# Side-chain swaps in an antibody against the xylose operon regulatory protein

The target was the xylose operon regulatory protein of Grimontia marina.

Target sequence: MGRLPFIRENFKKGIKVQQVVDSTGYSRTLIERRYKEAMGYSIHKALHDAKLEYAQKLLISTNLSVGEIAKLSGYSSEEYLYRIFRTEVNMTPIDYREKGV

Starting antibody Fv, numbered sequentially along each chain: VH: QVQLVQSGGEVKKPGASVKVSCKASGYTFTNLDISWVRQAPGQGLEWMGWIVMQLDITNYEQKFQGRVTMTTDTSTGTAYMELRSLTSDDTAVYYCARRSLIKKKRNFAQVLDVWGQGTTVTVSS VL: DIQLTQSPDSLAVSLGERATINCKSSQSLFYKYEKKNMLAWYQQKPGQPPKLLIYWASTRYSGVPDRFSGSGSGTDFTLTISSLQAEDVAVYYCQQQLEYPKTFGGGTKVDIK

All structures here were computed, so every effect on binding is a prediction rather than a measurement.

## 1. Heavy-chain L32K

The first candidate put lysine in place of heavy-chain Leu32, a CDR-H1 residue with no consistent target contact. It was predicted to bind worse, and the starting antibody remained the working design. The complex could not be modelled reliably, so no contacts explained the loss.

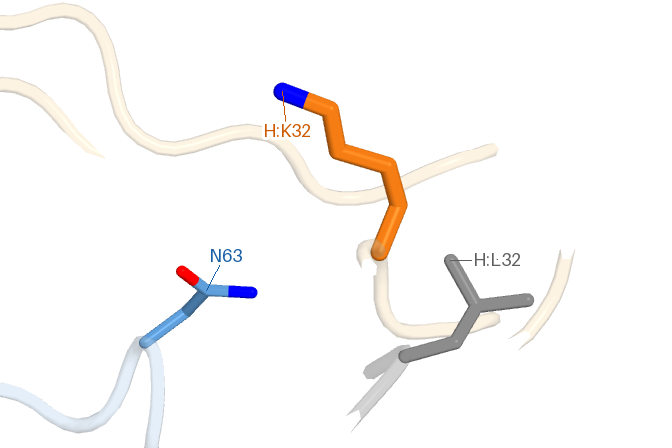
Heavy-chain L32K, with the old side chain in gray, the new one in orange and target Asn63 in blue. Dashes in these pictures mark polar contacts in a single prediction; the text counts only contacts that most of the models share.

## 2. Heavy-chain L32K + K103R

Heavy-chain L32K returned alongside K103R in CDR-H3, where Lys103 had rested against target Glu98 and formed a salt bridge with it. The modelled interaction got much weaker, with no clear binding arrangement. Since the drop exceeded that of L32K alone, arginine probably added harm despite keeping the positive charge.

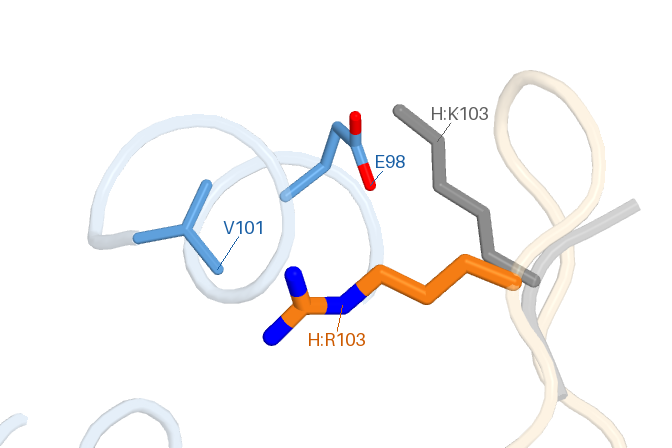
Heavy-chain K103R beside target Glu98 and Val101.

## 3. Heavy-chain D33A + light-chain Y33L

Heavy-chain Asp33, which only grazed target Asn63 and Leu64, became alanine. Light-chain Tyr33, lying against target Glu78 and Tyr82, became leucine. Together the swaps were expected to reduce affinity. The antibody's placement was uncertain, and neither swap could be blamed individually.

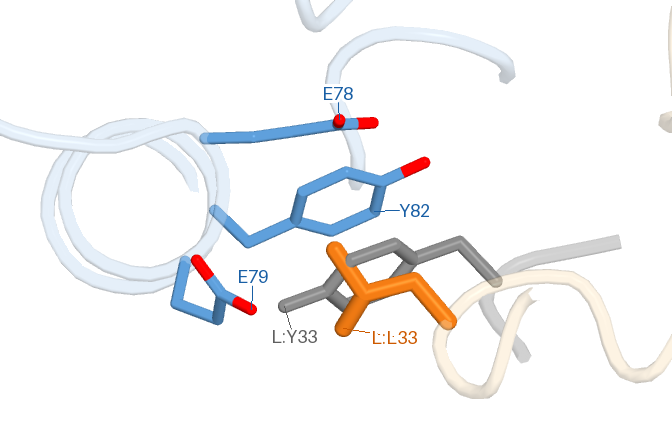
Light-chain Y33L near target Glu78, Glu79 and Tyr82.

## 4. Heavy-chain K103R + light-chain Y33K

This candidate exchanged heavy-chain Lys103, the partner of target Glu98, for arginine, and light-chain Tyr33, the partner of target Glu78 and Tyr82, for lysine. It was predicted to bind far worse, and no dependable complex emerged. Lysine might seem a natural match for a glutamate, but any attraction apparently failed to offset what the pair of swaps cost.

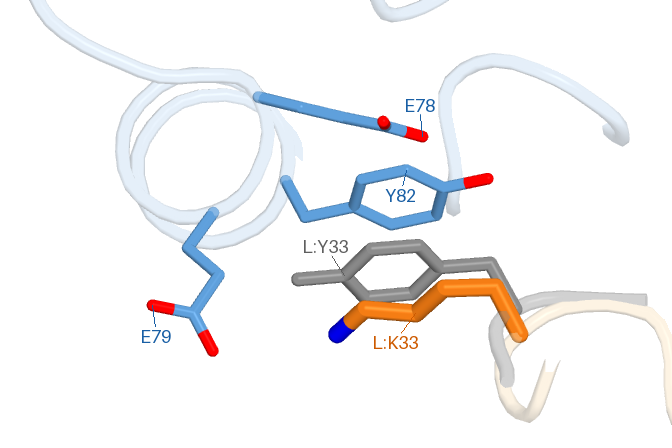
Light-chain Y33K with target Glu78, Glu79 and Tyr82.

## 5. Light-chain Y33M

Here methionine replaced light-chain Tyr33 with no other change, removing the CDR-L1 ring that touched target Glu78 and Tyr82. The modelled interaction weakened sharply. Although the new contacts could not be trusted, the isolated swap suggested that a flexible hydrophobic chain was no substitute for a flat aromatic surface against this helical patch.

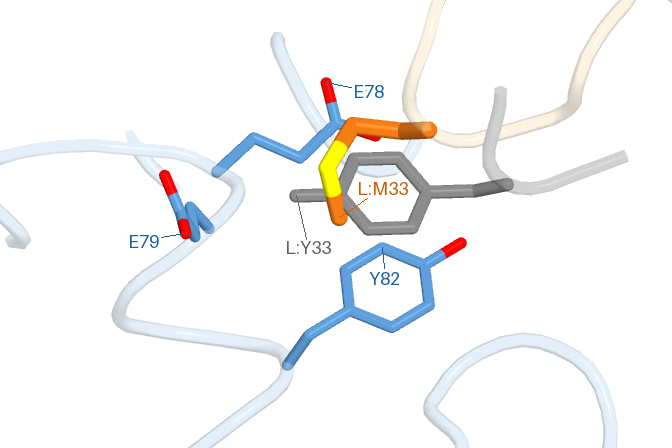
Light-chain Y33M beside target Glu78, Glu79 and Tyr82.

## 6. Light-chain Y33A

Alanine trimmed the same light-chain tyrosine to a methyl group, taking away its reach toward target Glu78 and Tyr82. A large loss of affinity was expected, and the antibody found no well-defined position. With a small side chain faring as poorly as methionine, the likely problem was the missing tyrosine rather than crowding.

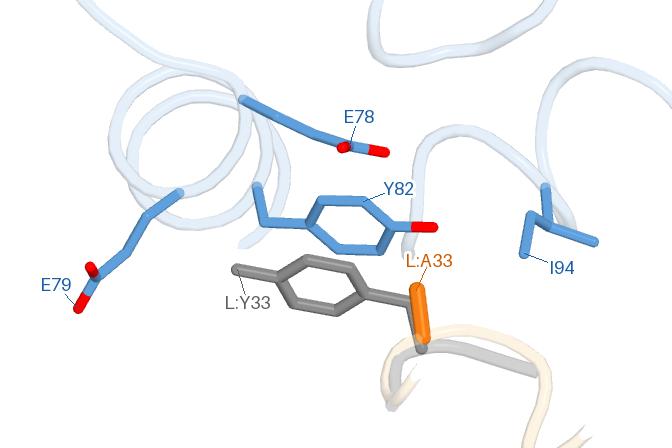
Light-chain Y33A, overlaid on the earlier design's pose, with target Glu78, Glu79, Tyr82 and Ile94.

## 7. Heavy-chain L55F + light-chain Y33D

Heavy-chain Leu55 in CDR-H2, which brushed target Leu58, Ser61 and Thr62, became phenylalanine, while aspartate replaced light-chain Tyr33 beside target Glu78 and Tyr82. Predicted binding was far worse, without a reliable structure to inspect. Losing the ring and placing an acid near a glutamate could have accounted for this, leaving the effect of L55F unknown.

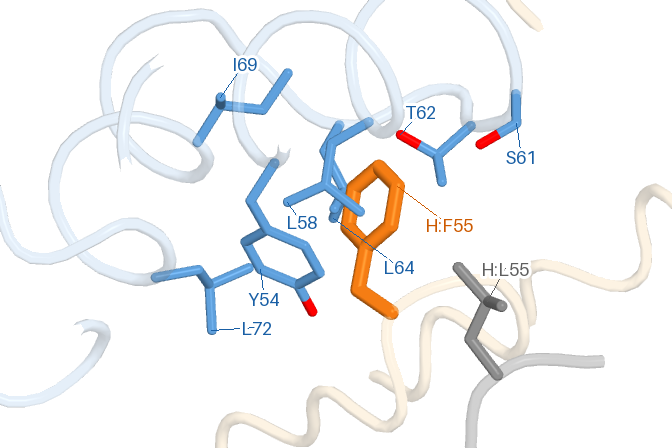
Heavy-chain L55F, overlaid on the earlier design's pose, among target residues including Leu58, Ser61 and Thr62.

## 8. Heavy-chain F108Y + Q110S

Heavy-chain Phe108, nestled against target Ile94, Arg97 and Glu98, became tyrosine. Heavy-chain Gln110, which hydrogen-bonded to the backbone of target Asn63 and Leu64 and touched Ser65, became serine. The pair was expected to reduce affinity greatly, and the binding geometry was unresolved. Serine may have been too short to reach the target backbone, or the added hydroxyl may have fitted poorly.

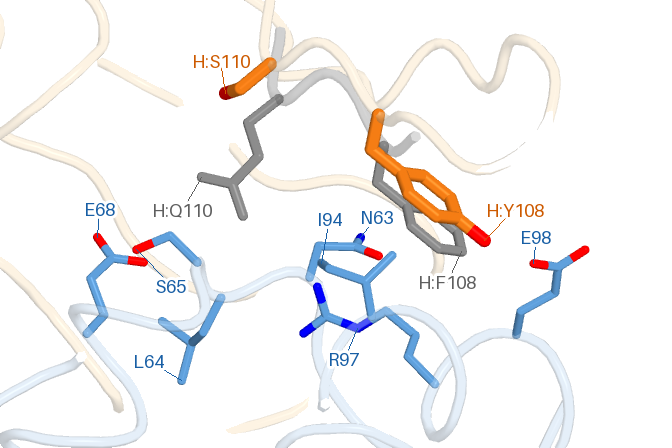
Heavy-chain F108Y + Q110S with target residues including Asn63, Leu64, Ser65, Ile94, Arg97 and Glu98.

## 9. Heavy-chain K103D + R106K

Heavy-chain Lys103 and Arg106, salt-bridged to target Glu98 and Asp95 respectively, became aspartate and lysine. The modelled interaction got weaker.

Both bridges vanished: Asp103 made no lasting contact, and Lys106 merely skimmed target Glu98. Elsewhere, heavy-chain Leu101 lost its packing with target Arg97, heavy-chain Phe108 its packing with Glu98, and heavy-chain Gln110 its bond to Leu64. Reversing a charge beside this acidic helix plausibly displaced CDR-H3, though R106K may have contributed.

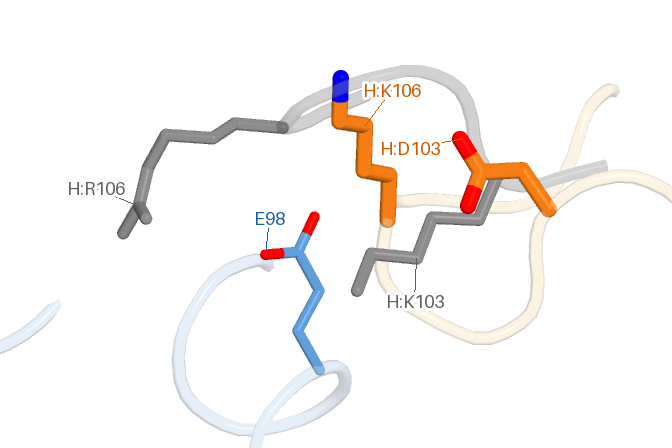
Heavy-chain K103D + R106K near target Glu98, with the old binder superimposed on the new pose.

## 10. Heavy-chain D33V

Valine replaced heavy-chain Asp33, which had only glancing contact with target Asn63 and Leu64. This candidate was predicted to bind better and became the working design.

Val33 settled against both residues and hydrogen-bonded to Asn63 through its own backbone. Heavy-chain Asn31 gained contact with target Thr62, while heavy-chain Arg99 stopped packing against target Leu64. A compact nonpolar side chain probably suited that leucine better than a carboxylate, which is costly to remove from water.

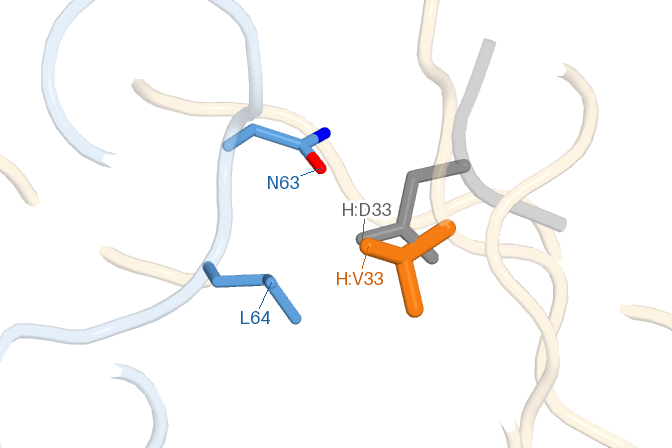
Heavy-chain D33V beside target Asn63 and Leu64.

## 11. Heavy-chain Q110K

In the new working design, heavy-chain Gln110 bonded to the backbone of target Asn63 and leaned on Ser65. With lysine there, the modelled interaction became much weaker and the complex was poorly defined. As with the earlier serine, losing an amide of suitable reach was a plausible cause.

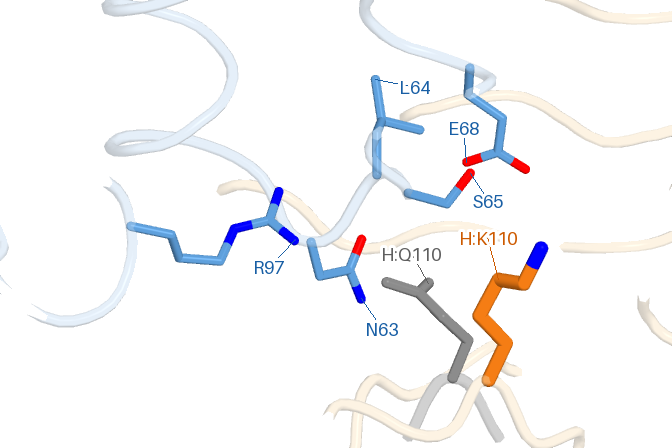
Heavy-chain Q110K with target Asn63, Leu64, Ser65, Glu68 and Arg97.

## 12. Heavy-chain L32K + L101M

Heavy-chain Leu32, now lightly touching target Asn63, became lysine, and heavy-chain Leu101, set against target Asn63 and Arg97, became methionine. The combination was expected to enhance affinity, and both swaps joined D33V in the working design.

Lys32 made fuller contact with Asn63, Met101 kept the leucine's partners, and heavy-chain Asn31 lost its hydrogen bond to the backbone of target Ser61. The flexible side chains may have fitted more closely around Asn63. L32K alone had been unfavorable in the starting antibody, so either its effect depended on its neighbors or methionine outweighed it.

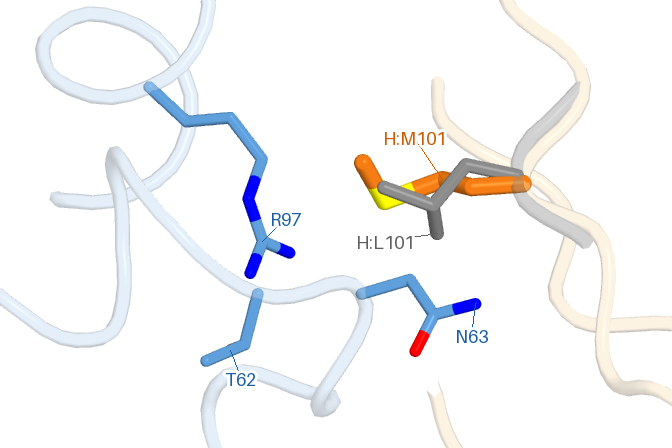
Heavy-chain L101M near target Thr62, Asn63 and Arg97.

## 13. Heavy-chain K32Y + M101L

Tyrosine replaced heavy-chain Lys32 against target Asn63, and heavy-chain Met101, touching target Asn63 and Arg97, reverted to leucine. The candidate was predicted to bind far worse.

Tyr32 scarcely reached Asn63, Leu101 kept the same partners, and heavy-chain Asn31 regained its bond to target Ser61. Looser packing around Asn63 may have mattered more than that bond, but the swaps could not be judged separately.

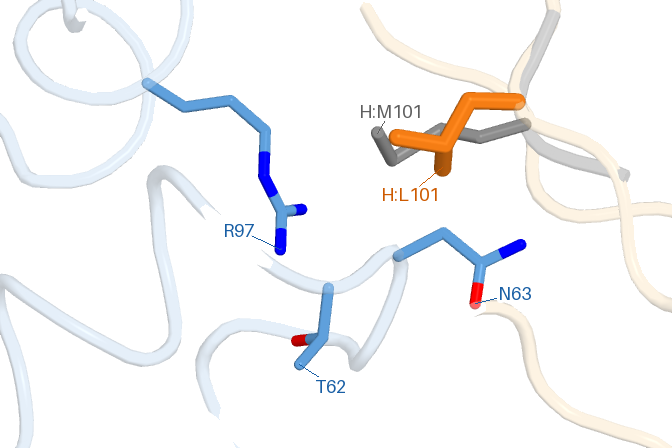
Heavy-chain M101L with target Thr62, Asn63 and Arg97.

## 14. Heavy-chain R99Q

Heavy-chain Arg99 lay against target Asn63, hydrogen-bonded with it and formed a salt bridge to target Glu68. Swapping it for glutamine was expected to reduce affinity substantially.

Gln99 preserved the hydrogen bonding but lost the packing and the bridge, and light-chain Tyr100 lost its hydrogen bond to Glu68. Arginine's length and charge therefore seemed to organize contacts from both chains around this glutamate.

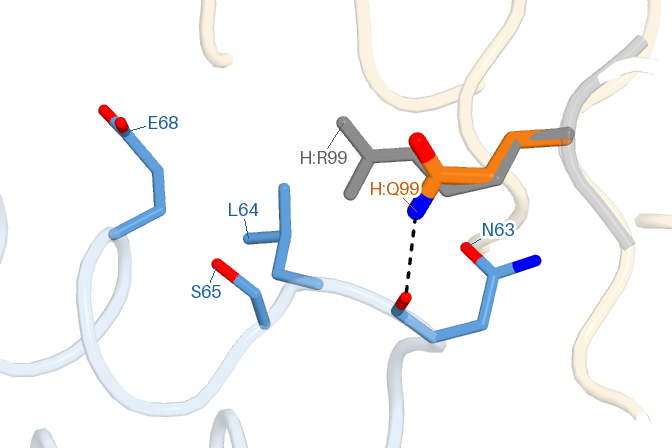
Heavy-chain R99Q beside target Asn63, Leu64, Ser65 and Glu68.

## 15. Heavy-chain V33F + R106Q

Heavy-chain Val33, touching target Leu64 and bonded through its backbone to Asn63, became phenylalanine. Heavy-chain Arg106, by now only skirting target Ile94, Asp95 and Glu98, became glutamine. A much weaker modelled interaction followed.

Phe33 contacted Asn63 and Leu64 but lacked the backbone bond. Heavy-chain Lys32 and Arg99 lost their packing against Asn63, and the backbone of Arg99 no longer bonded to it. The bulky ring probably crowded this loop, although a cost from R106Q could not be excluded.

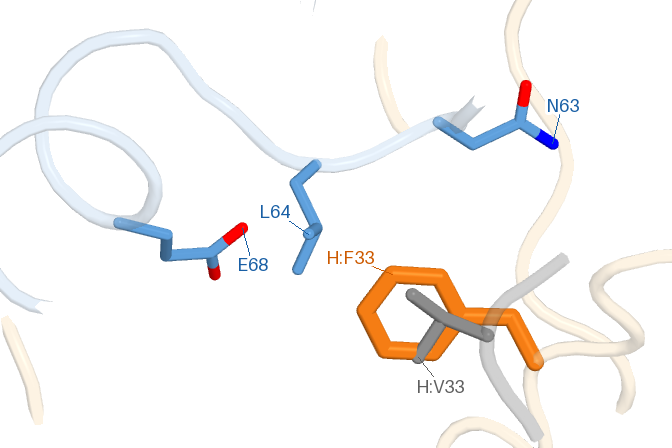
Heavy-chain V33F near target Asn63, Leu64 and Glu68.

## 16. Light-chain K102Y

Light-chain Lys102 in CDR-L3, which had no persistent target contact, became tyrosine. Predicted binding was about the same, and the swap was not kept. Tyr102 hydrogen-bonded to target Ser65 and Glu68 and rested against the latter. These contacts brought no clear gain, perhaps because they only replaced bonds to water.

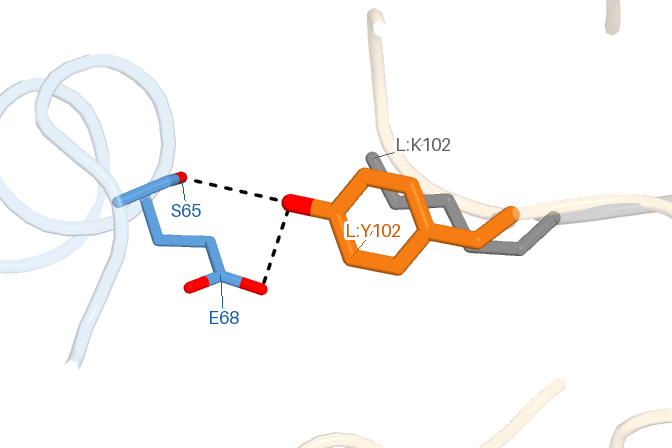
Light-chain K102Y with target Ser65 and Glu68.

## 17. Heavy-chain N107A

Alanine replaced heavy-chain Asn107, a CDR-H3 residue without a regular partner on the target. Expected affinity was essentially unchanged, so the working design stood. Ala107 just brushed target Ile94, consistent with a peripheral position.

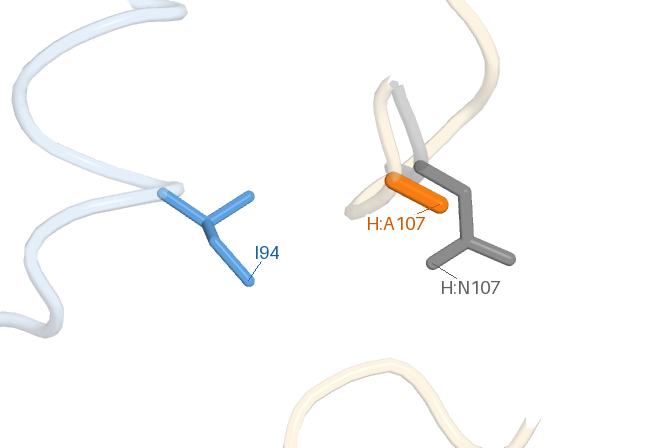
Heavy-chain N107A beside target Ile94.

## The final design and what the predictions favored

The best design was candidate 12, carrying heavy-chain L32K + D33V + L101M. It was predicted to bind far better than the starting antibody, with moderate confidence in its modelled interface.

Final sequence: VH: QVQLVQSGGEVKKPGASVKVSCKASGYTFTNKVISWVRQAPGQGLEWMGWIVMQLDITNYEQKFQGRVTMTTDTSTGTAYMELRSLTSDDTAVYYCARRSMIKKKRNFAQVLDVWGQGTTVTVSS VL: DIQLTQSPDSLAVSLGERATINCKSSQSLFYKYEKKNMLAWYQQKPGQPPKLLIYWASTRYSGVPDRFSGSGSGTDFTLTISSLQAEDVAVYYCQQQLEYPKTFGGGTKVDIK

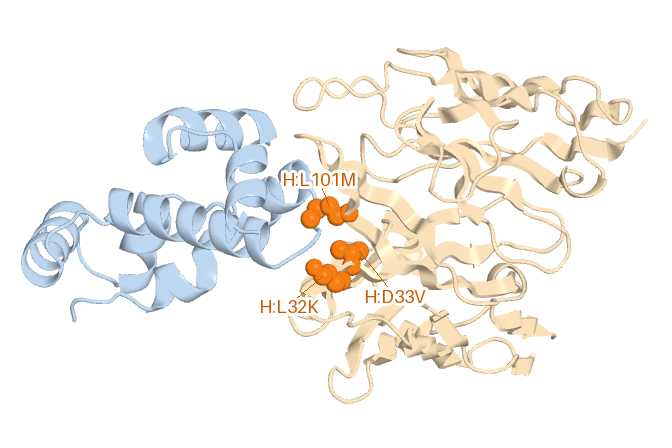
The whole final complex, with the target pale blue, the binder pale orange and side chains that differ from the start as orange spheres.

The predictions favored a close fit around the target loop from Thr62 to Ser65. Heavy-chain position 33 did best with compact, nonpolar valine, which joined heavy-chain Trp50 and Val52 against target Leu64. With that valine present, heavy-chain Lys32 and Met101 were favored as a pair around target Asn63. Heavy-chain position 99 called for long, positive arginine to bridge to target Glu68, and position 110 for glutamine beside target Ser65.

On the flanking helices, the models favored aromatic light-chain Tyr33 against target Glu78 and Tyr82. They also supported keeping heavy-chain Phe108 against target Ile94, Arg97 and Glu98, and heavy-chain Lys103 paired with Glu98, though that evidence came from combined swaps.

The clearest changes to avoid were replacing light-chain Tyr33, neutralizing heavy-chain Arg99 and putting lysine at heavy-chain 110. A bulky ring at heavy-chain 32 or 33, or arginine or an acid at heavy-chain 103, also appeared only in candidates predicted to bind worse.